How can an antibody cover a patch of nonpolar side chains when the charges around that patch point both ways? That was the problem posed by a HEAT repeat domain-containing protein from Pseudomonas. The site combined helices bearing leucine, valine and alanine, a scattering of acidic and basic residues, and a terminal loop with large aromatic rings.

The target sequence: MQKPSRNEAIANSYENIYDHGQRVRVKAWVALQAGDMEEAKKLLFIADLCDRSLVKVLARNPIWYS

The starting antibody Fv: VH: QITLKESGPTLVKPTQTLTLTCTFSGFSLSKRYKLVSWIRQPPGKALEWLALILTDKLKENNPSLKSRLTVTKDTSKNQVVLTMTNMDPVDTATYYCARQGRKPAFEYWGQGTLVTVSS VL: DIQMTQSPSSLSTSVGDRVTITCRASQGIDNYLAWYQQKPGKAPKLLIYEASSLASGVASRFSGSGSGTDFTFTISSLQPEDVATYFCQQKDDMPWTFGQGTKLEIK

The predicted pose of the binder on its target:
Amino acid sequence: MQKPSRNEAIANSYENIYDHGQRVRVKAWVALQAGDMEEAKKLLFIADLCDRSLVKVLARNPIWYS
Amino acid sequence: QITLKESGPTLVKPTQTLTLTCTFSGFSLSKRYKLVSWIRQPPGKALEWLALILTDKLKENNPSLKSRLTVTKDTSKNQVVLTMTNMDPVDTATYYCARQGRKPAFEYWGQGTLVTVSS
Amino acid sequence: DIQMTQSPSSLSTSVGDRVTITCRASQGIDNYLAWYQQKPGKAPKLLIYEASSLASGVASRFSGSGSGTDFTFTISSLQPEDVATYFCQQKDDMPWTFGQGTKLEIK
């Protein structure tokens, strides 16, 4: 059984949320170009939730190196 | 060892823009996993968190100050910069930069710089 | 915004006494609370993180307890060098907010 270190687990969580937020912002841009304002608004809200989650992860779980 | 130092003007006139720089030693700002915050303390009053930055794209301001605040990061100079527009005498405070260490709390603080806003 | 209310606002007591300071959050913040000590003209110093964990190099006479909305900070036996202002801070949700502080003095 393989366990990531604490730093690795936190970094993986951060990168997953970051990547998801980036994909959502690309989709929001596509929706804006297509004139789908309701979809774009929904996707930008989700992207904002991703941003706040990134801050919360790091604020609660600092990554440090000795 | 990790140290932080605030620099900038100590006297600002009302309506002017304040620019403060936090310079880091013993720690690199190139990693996006490290939260750096600006915090102020009016004389004799509570501390107020102003803003944080992780990357140039990921930053948060205290909503009570809205668009008055801009925070940027210069990794080549190992610096974080706070810009605060339309200063008013109520903004007179000691301004700190601070960051987390290994603990989920502000473990590292600069010495602070008092900024007085008056005519 | 999460409001942090400390009690008492000031406290004057004797060396060797037990000191208790409380902090109440306007909504549940789990254990995402820290306690700081601040002496005049100095930056705050972290004492307690995650409500009850002692920071490195901090004397064992300092302690913290609580979760949710009600938190307690204790100095088991007051020392002369503990004269300072003490305040709590939540990091559950932005904007991160601080208590107004408790000024501790020796009689």

Heavy-chain residues carry the prefix H:, light-chain residues carry L:, and target residues have no prefix. Numbering runs sequentially along each chain. All structures and effects came from comparing predicted interfaces, and none was measured.

In the starting model, H:Y33 in CDR-H1 lay against A11, Y14, L58 and I63 and hydrogen-bonded to E15, which also paired with H:R32. Heavy-chain leucines and L:W96 covered the nonpolar helical surface, while L:D92 and L:D93 in CDR-L3 met the basic R52, K56 and R60. Each design was built on the best one so far, called the reference, and compared with it.

The first design carried L:K91N in CDR-L3, and computed binding went up. Both lysine and asparagine only grazed A59 and R60. Elsewhere, H:K31 gained contact with Y65, H:L35 reached V55, and H:Q100 moved its hydrogen bond from the backbone of L58 to that of A59. Removing a positive charge near R60 may have eased repulsion and let the loops settle. This design became the reference.

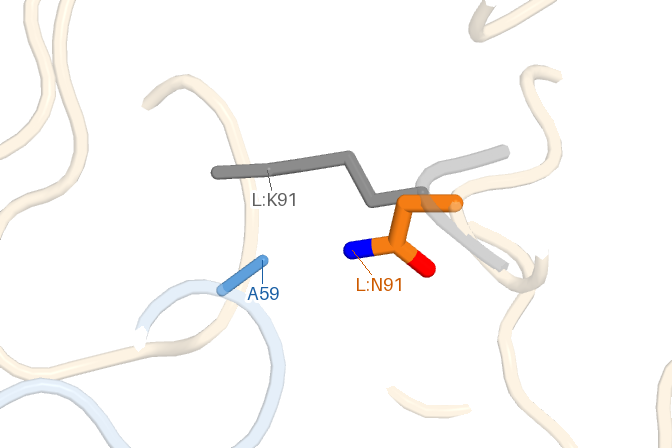
L:K91N beside A59, with the old side chain in gray, the new one in orange and the target in blue. The close-ups each come from a single predicted structure, whose polar contacts are dashed; only those that persist from model to model count as bonds in the text.

Combining H:Y33I with the CDR-H3 edits H:Q100L and H:K103S made the modelled interaction weaker. The binder shifted, placing H:I33 against I10, A11, Y14 and Y65, with a backbone hydrogen bond to N7. The tyrosine's hydrogen bond to E15 disappeared, as did the H:R32 salt bridge. H:L100 touched P62 but could not hydrogen-bond to A59 as glutamine had, and position H:103 stayed peripheral. The rearrangement of CDR-H1 was a plausible cause, though the three edits could not be separated.

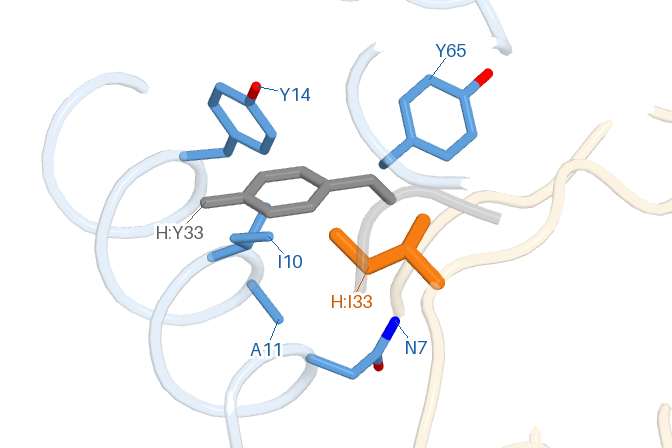
H:Y33I with N7, I10, A11, Y14 and Y65, the old binder laid onto the new pose.

H:Y33L, H:L54R and H:Y108D together were predicted to be severely damaging. In the reference, H:Y33 and the CDR-H2 residue H:L54 shared the surface of Y14 and L58, while H:Y108 in CDR-H3 rested on W64. The variant could not be placed reliably, so its contacts were unknown. Chemically, it removed two aromatic rings and put charges against nonpolar surfaces, where giving up water is costly.

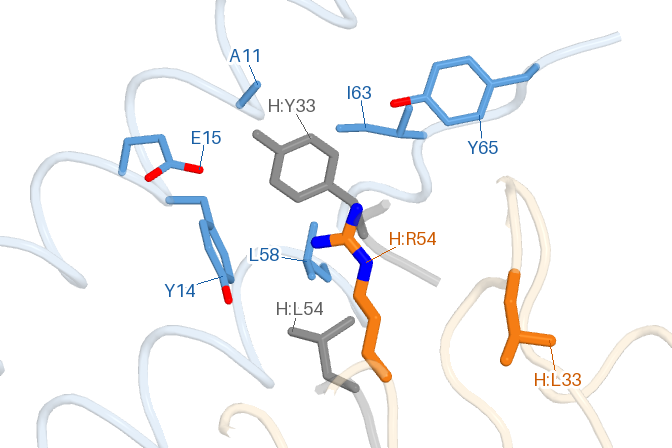
H:Y33L and H:L54R near A11, Y14, E15, L58, I63 and Y65, the variant laid onto the earlier design's pose.

With H:R99F, at the base of CDR-H3, the modelled interaction got stronger. Arginine and phenylalanine alike made only glancing contact with W64, so direct contacts did not explain the gain. The ring may have supported the loop's shape better than a flexible, charged side chain. The edit joined L:K91N in the reference.

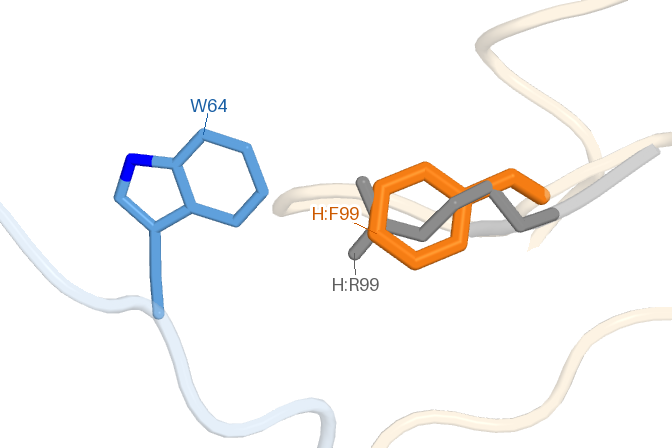
H:R99F and the target's W64.

Computed binding fell sharply for the design combining H:Y33G, H:Q100L and L:D92W. No dependable binding arrangement emerged. Glycine removed the whole ring that had met A11, Y14, L58 and I63, leucine lacked the amide that had bonded to the A59 backbone, and tryptophan removed the charge that had paired L:D92 with R60. Any of these losses could have contributed.

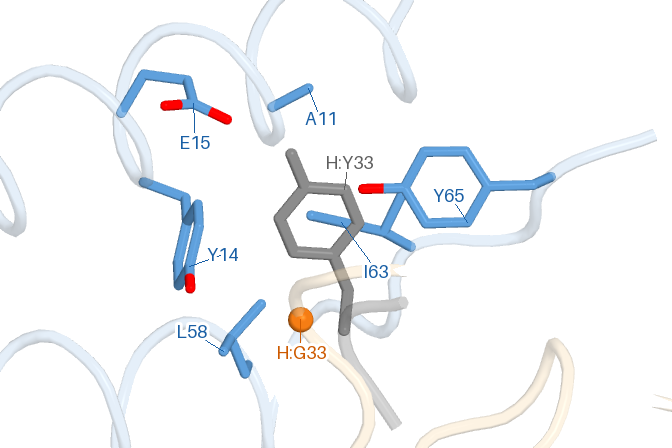
H:Y33G with A11, Y14, E15, L58, I63 and Y65.

H:E60I in CDR-H2 was predicted to be tolerated, with essentially no change. The glutamate had hovered at the edge of D51, R52 and V55, whereas isoleucine settled against R52 and V55. Closer contact brought no evident benefit, perhaps because a nonpolar side chain gains little in such charged surroundings. The reference kept its glutamate.

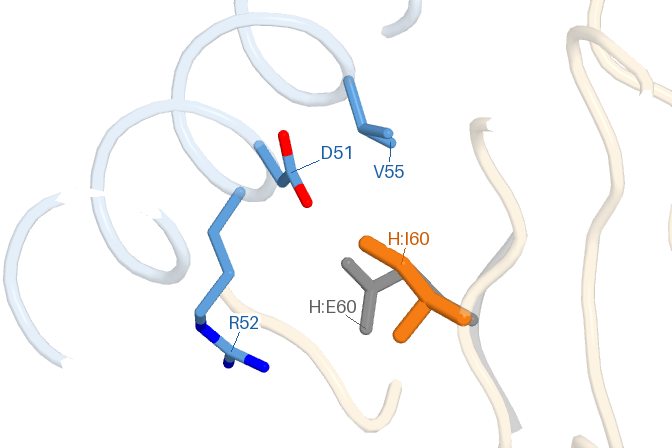
H:E60I beside D51, R52 and V55.

After H:R32K in CDR-H1, computed binding stayed about level. Lysine reproduced both the salt bridge to E15 and the backbone hydrogen bond to Y65 that arginine made in the reference. Either long, positively charged side chain apparently served, and the edit was not carried forward.

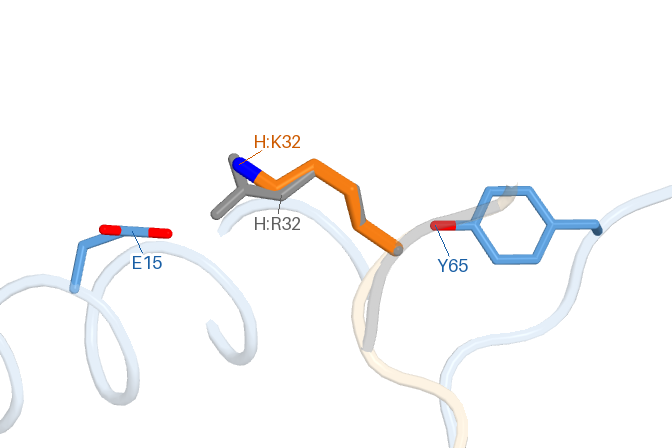
H:R32K with E15 and Y65.

H:Y33I on its own made the modelled interaction much weaker. Isoleucine kept only the contact with L58, giving up A11, Y14, I63 and the hydrogen bond to E15. Its neighbours suffered too: H:K31 left Y65, and H:R32 lost its bonds to E15 and Y65. A short, branched side chain has neither tyrosine's broad face nor its hydroxyl, and the spreading losses suggested that the tyrosine also held the surrounding loop in place.

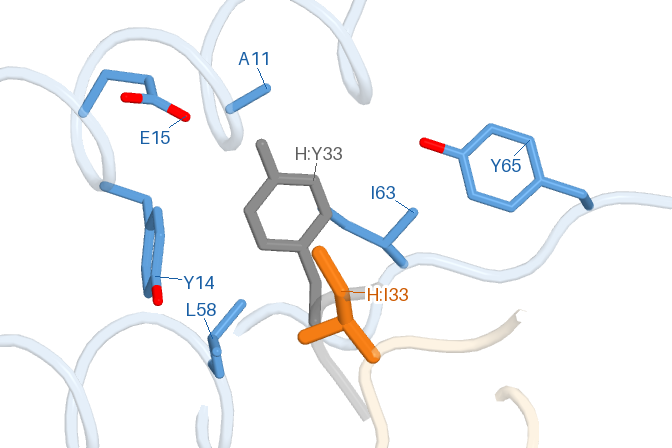
H:Y33I among A11, Y14, E15, L58, I63 and Y65.

The next design, H:R32V, sent computed binding steeply down. Valine found no lasting contact with the target, so both the E15 salt bridge and the backbone bond to Y65 went. A new contact between H:L58 and D51 did not compensate. Set beside the tolerated lysine, this pointed to a need for positive charge with enough reach to meet E15.

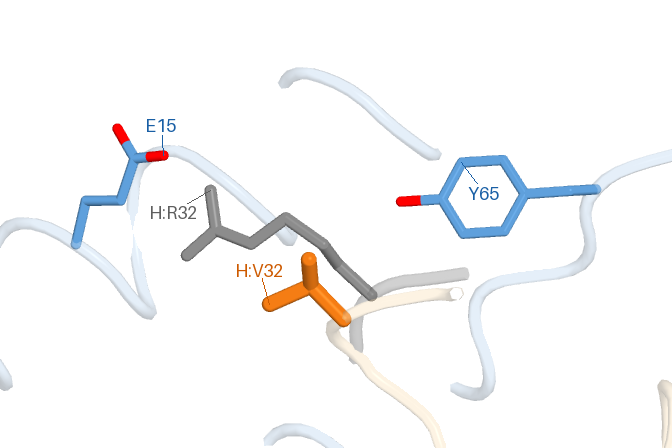
H:R32V with E15 and Y65.

H:F99Y was predicted to be damaging. Phenylalanine had brushed W64, while tyrosine made no consistent target contact. So small a difference at the interface explained little. The added hydroxyl may have been awkward to accommodate at the base of CDR-H3, and phenylalanine stayed.

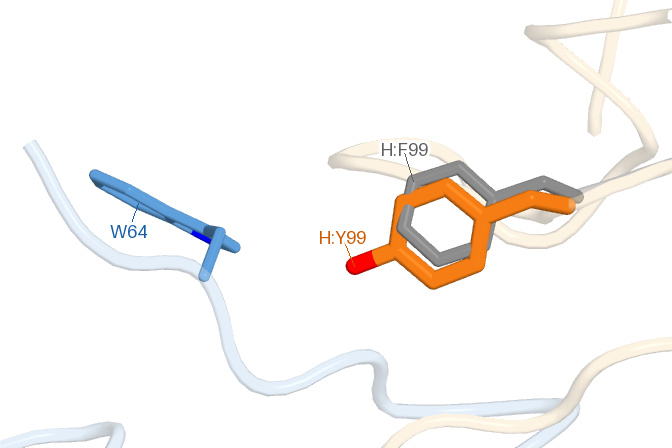
H:F99Y and the target's W64.

The modelled interaction weakened with H:K31Y in CDR-H1. Lysine had lain along Y65, but the new ring scarcely reached it. H:R32 also lost its backbone hydrogen bond to Y65, although H:K34 gained contact with W64. Lysine's flexible hydrocarbon stem can rest on an aromatic face, and here it seemed to fit better than a rigid ring.

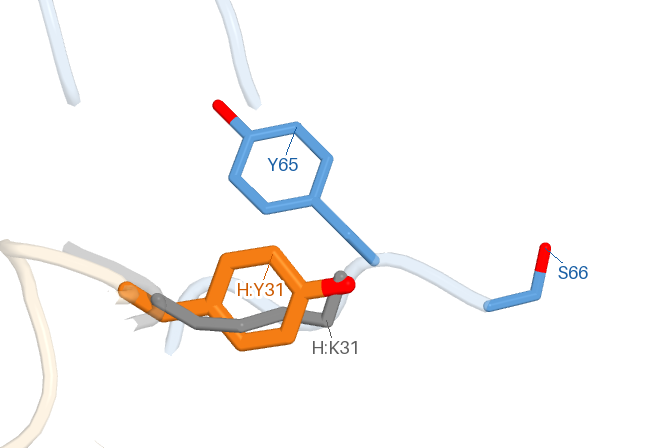
H:K31Y beside Y65 and S66.

A design with H:F27H, H:Y33R and L:M94G showed a large drop in computed binding. The binder moved on the target, and H:R33 lay against Y65 in place of the tyrosine's usual partners. The salt bridge from H:R32 to E15 broke. In CDR-L3, glycine lost methionine's packing against R52 and V55 along with its backbone hydrogen bond to R52, while H:H27 in CDR-H1 lost a marginal contact with W64. With both chains disturbed, no single edit could take the blame.

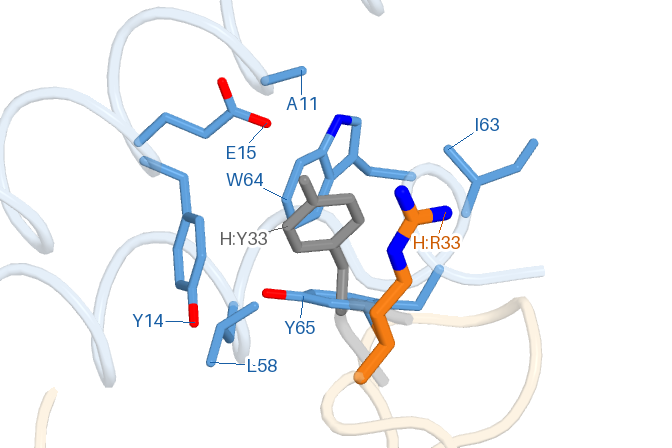
H:Y33R with A11, Y14, E15, L58, I63, W64 and Y65.

The combination of H:K34I, H:E60R and H:Q100L was predicted to be advantageous. Where glutamate had hardly engaged the target, H:R60 formed salt bridges with D48 and D51, despite lying near the like-charged R52. H:I34 in CDR-H1 kept contact with Y65 but gave up a hydrogen bond to the I63 backbone. H:L100 lost the bond to the A59 backbone and nestled against A59 and P62. Nearby, H:R102 gained a backbone hydrogen bond to W64, while H:I2 left W64 and H:P104 left P62.

Matching the acidic pair was an attractive explanation, and it fitted the lack of benefit from isoleucine at H:60, but the arginine was not tested alone. All three edits entered the reference.

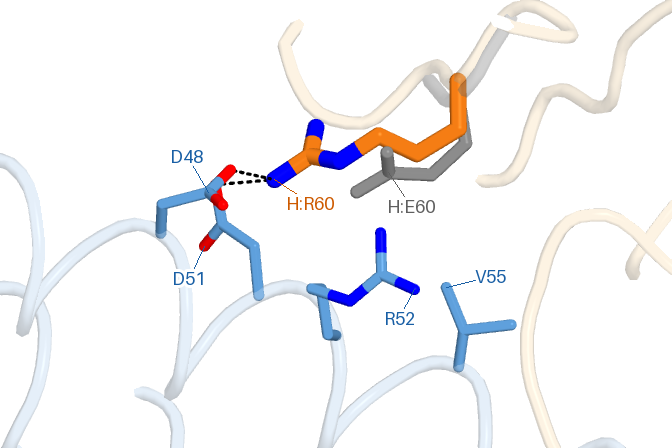
H:E60R with D48, D51, R52 and V55.

Reversing one of them with H:L100Q left the modelled interaction about as strong as before. Glutamine hydrogen-bonded to the backbones of L58 and A59 and still touched A59, apparently a fair exchange for leucine's contact with P62. The preceding gain therefore probably came from H:K34I, H:E60R or both. Leucine remained in the reference.

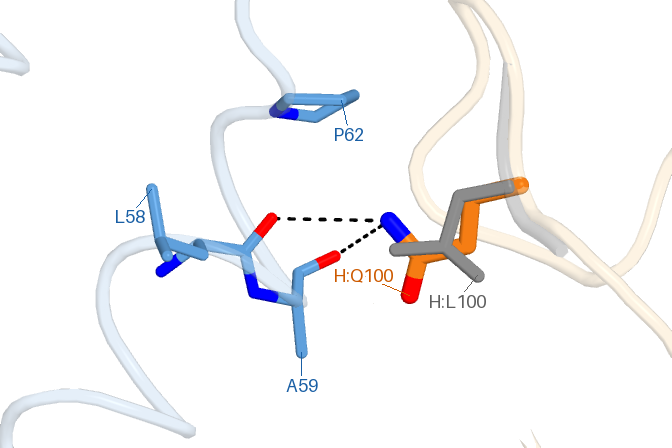
H:L100Q beside L58, A59 and P62.

When H:Y33I, H:L54V and L:M94V were made together, computed binding went far down. H:I33 retained Y14 and L58 but lost A11, I63 and E15. H:V54 lost Y14 and only skimmed L58, and L:V94 lost R52 and only skimmed V55. The salt bridge between L:D93 and K56 also disappeared, as did the contacts of H:K31 and H:R32 with Y65. All three replacements were nonpolar but smaller, suggesting that hydrophobic character was not enough without the reach to span the gap.

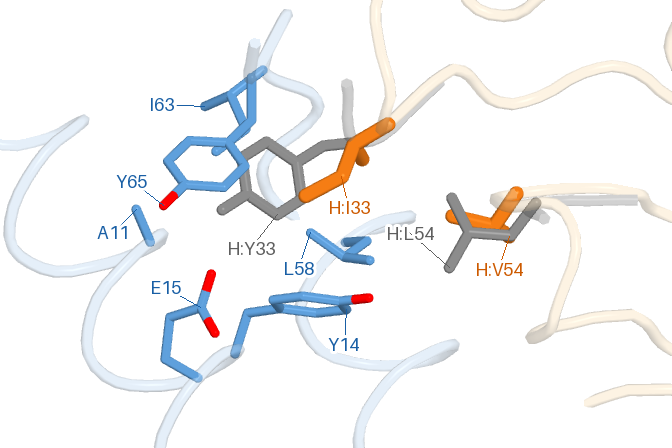
H:Y33I and H:L54V with A11, Y14, E15, L58, I63 and Y65.

Restoring the starting arginine through H:F99R was predicted to be damaging. Neither residue held a stable contact with the target, yet H:F27 lost Y65 and H:R102 lost its backbone hydrogen bond to W64, while H:P104 regained P62. Phenylalanine had now outperformed arginine in two backgrounds, and tyrosine in one, consistent with an indirect role in supporting the loops. The reference was unchanged.

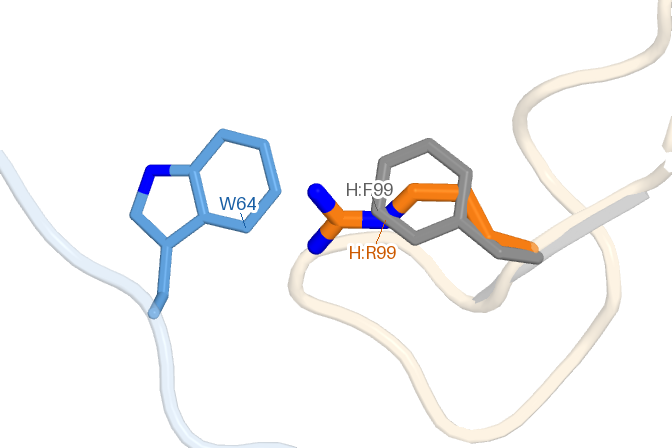
H:F99R and the target's W64.

The best design overall carried L:K91N, H:R99F, H:K34I, H:E60R and H:Q100L. Its modelled interaction was far stronger than that of the start, and its interface was predicted with confidence.

Its sequence: VH: QITLKESGPTLVKPTQTLTLTCTFSGFSLSKRYILVSWIRQPPGKALEWLALILTDKLKRNNPSLKSRLTVTKDTSKNQVVLTMTNMDPVDTATYYCAFLGRKPAFEYWGQGTLVTVSS VL: DIQMTQSPSSLSTSVGDRVTITCRASQGIDNYLAWYQQKPGKAPKLLIYEASSLASGVASRFSGSGSGTDFTFTISSLQPEDVATYFCQQNDDMPWTFGQGTKLEIK

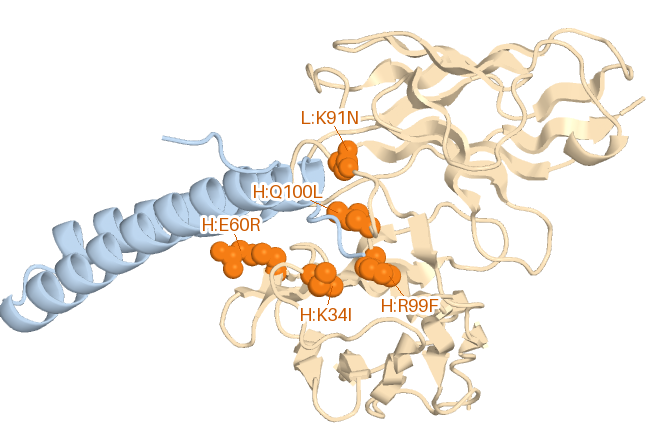
The whole final complex, with the target in pale blue, the binder in pale orange and the side chains that differ from the start as orange spheres.

For this target, the predictions most clearly favored tyrosine at H:33, spanning A11, Y14, L58 and I63 while bonding to E15, and arginine or lysine at H:32 to pair with that same glutamate. Lysine suited H:31 better than tyrosine. The best design covered the nonpolar helical face with H:L35, H:L52, H:L54, H:L58, L:M94 and L:W96, although these were not varied individually. It also answered each charged patch with the opposite charge: L:D92 and L:D93 faced R52, K56 and R60, and H:R60, favored in company with H:I34, faced D48 and D51.

At the margins, the predictions preferred phenylalanine at H:99 and neutral asparagine over lysine at L:91, while H:100 accepted either leucine or glutamine. They argued against replacing the H:33 tyrosine, putting a short uncharged residue at H:32, or adding polarity at H:99, and, less directly, against shrinking or charging the side chains that covered the nonpolar surface.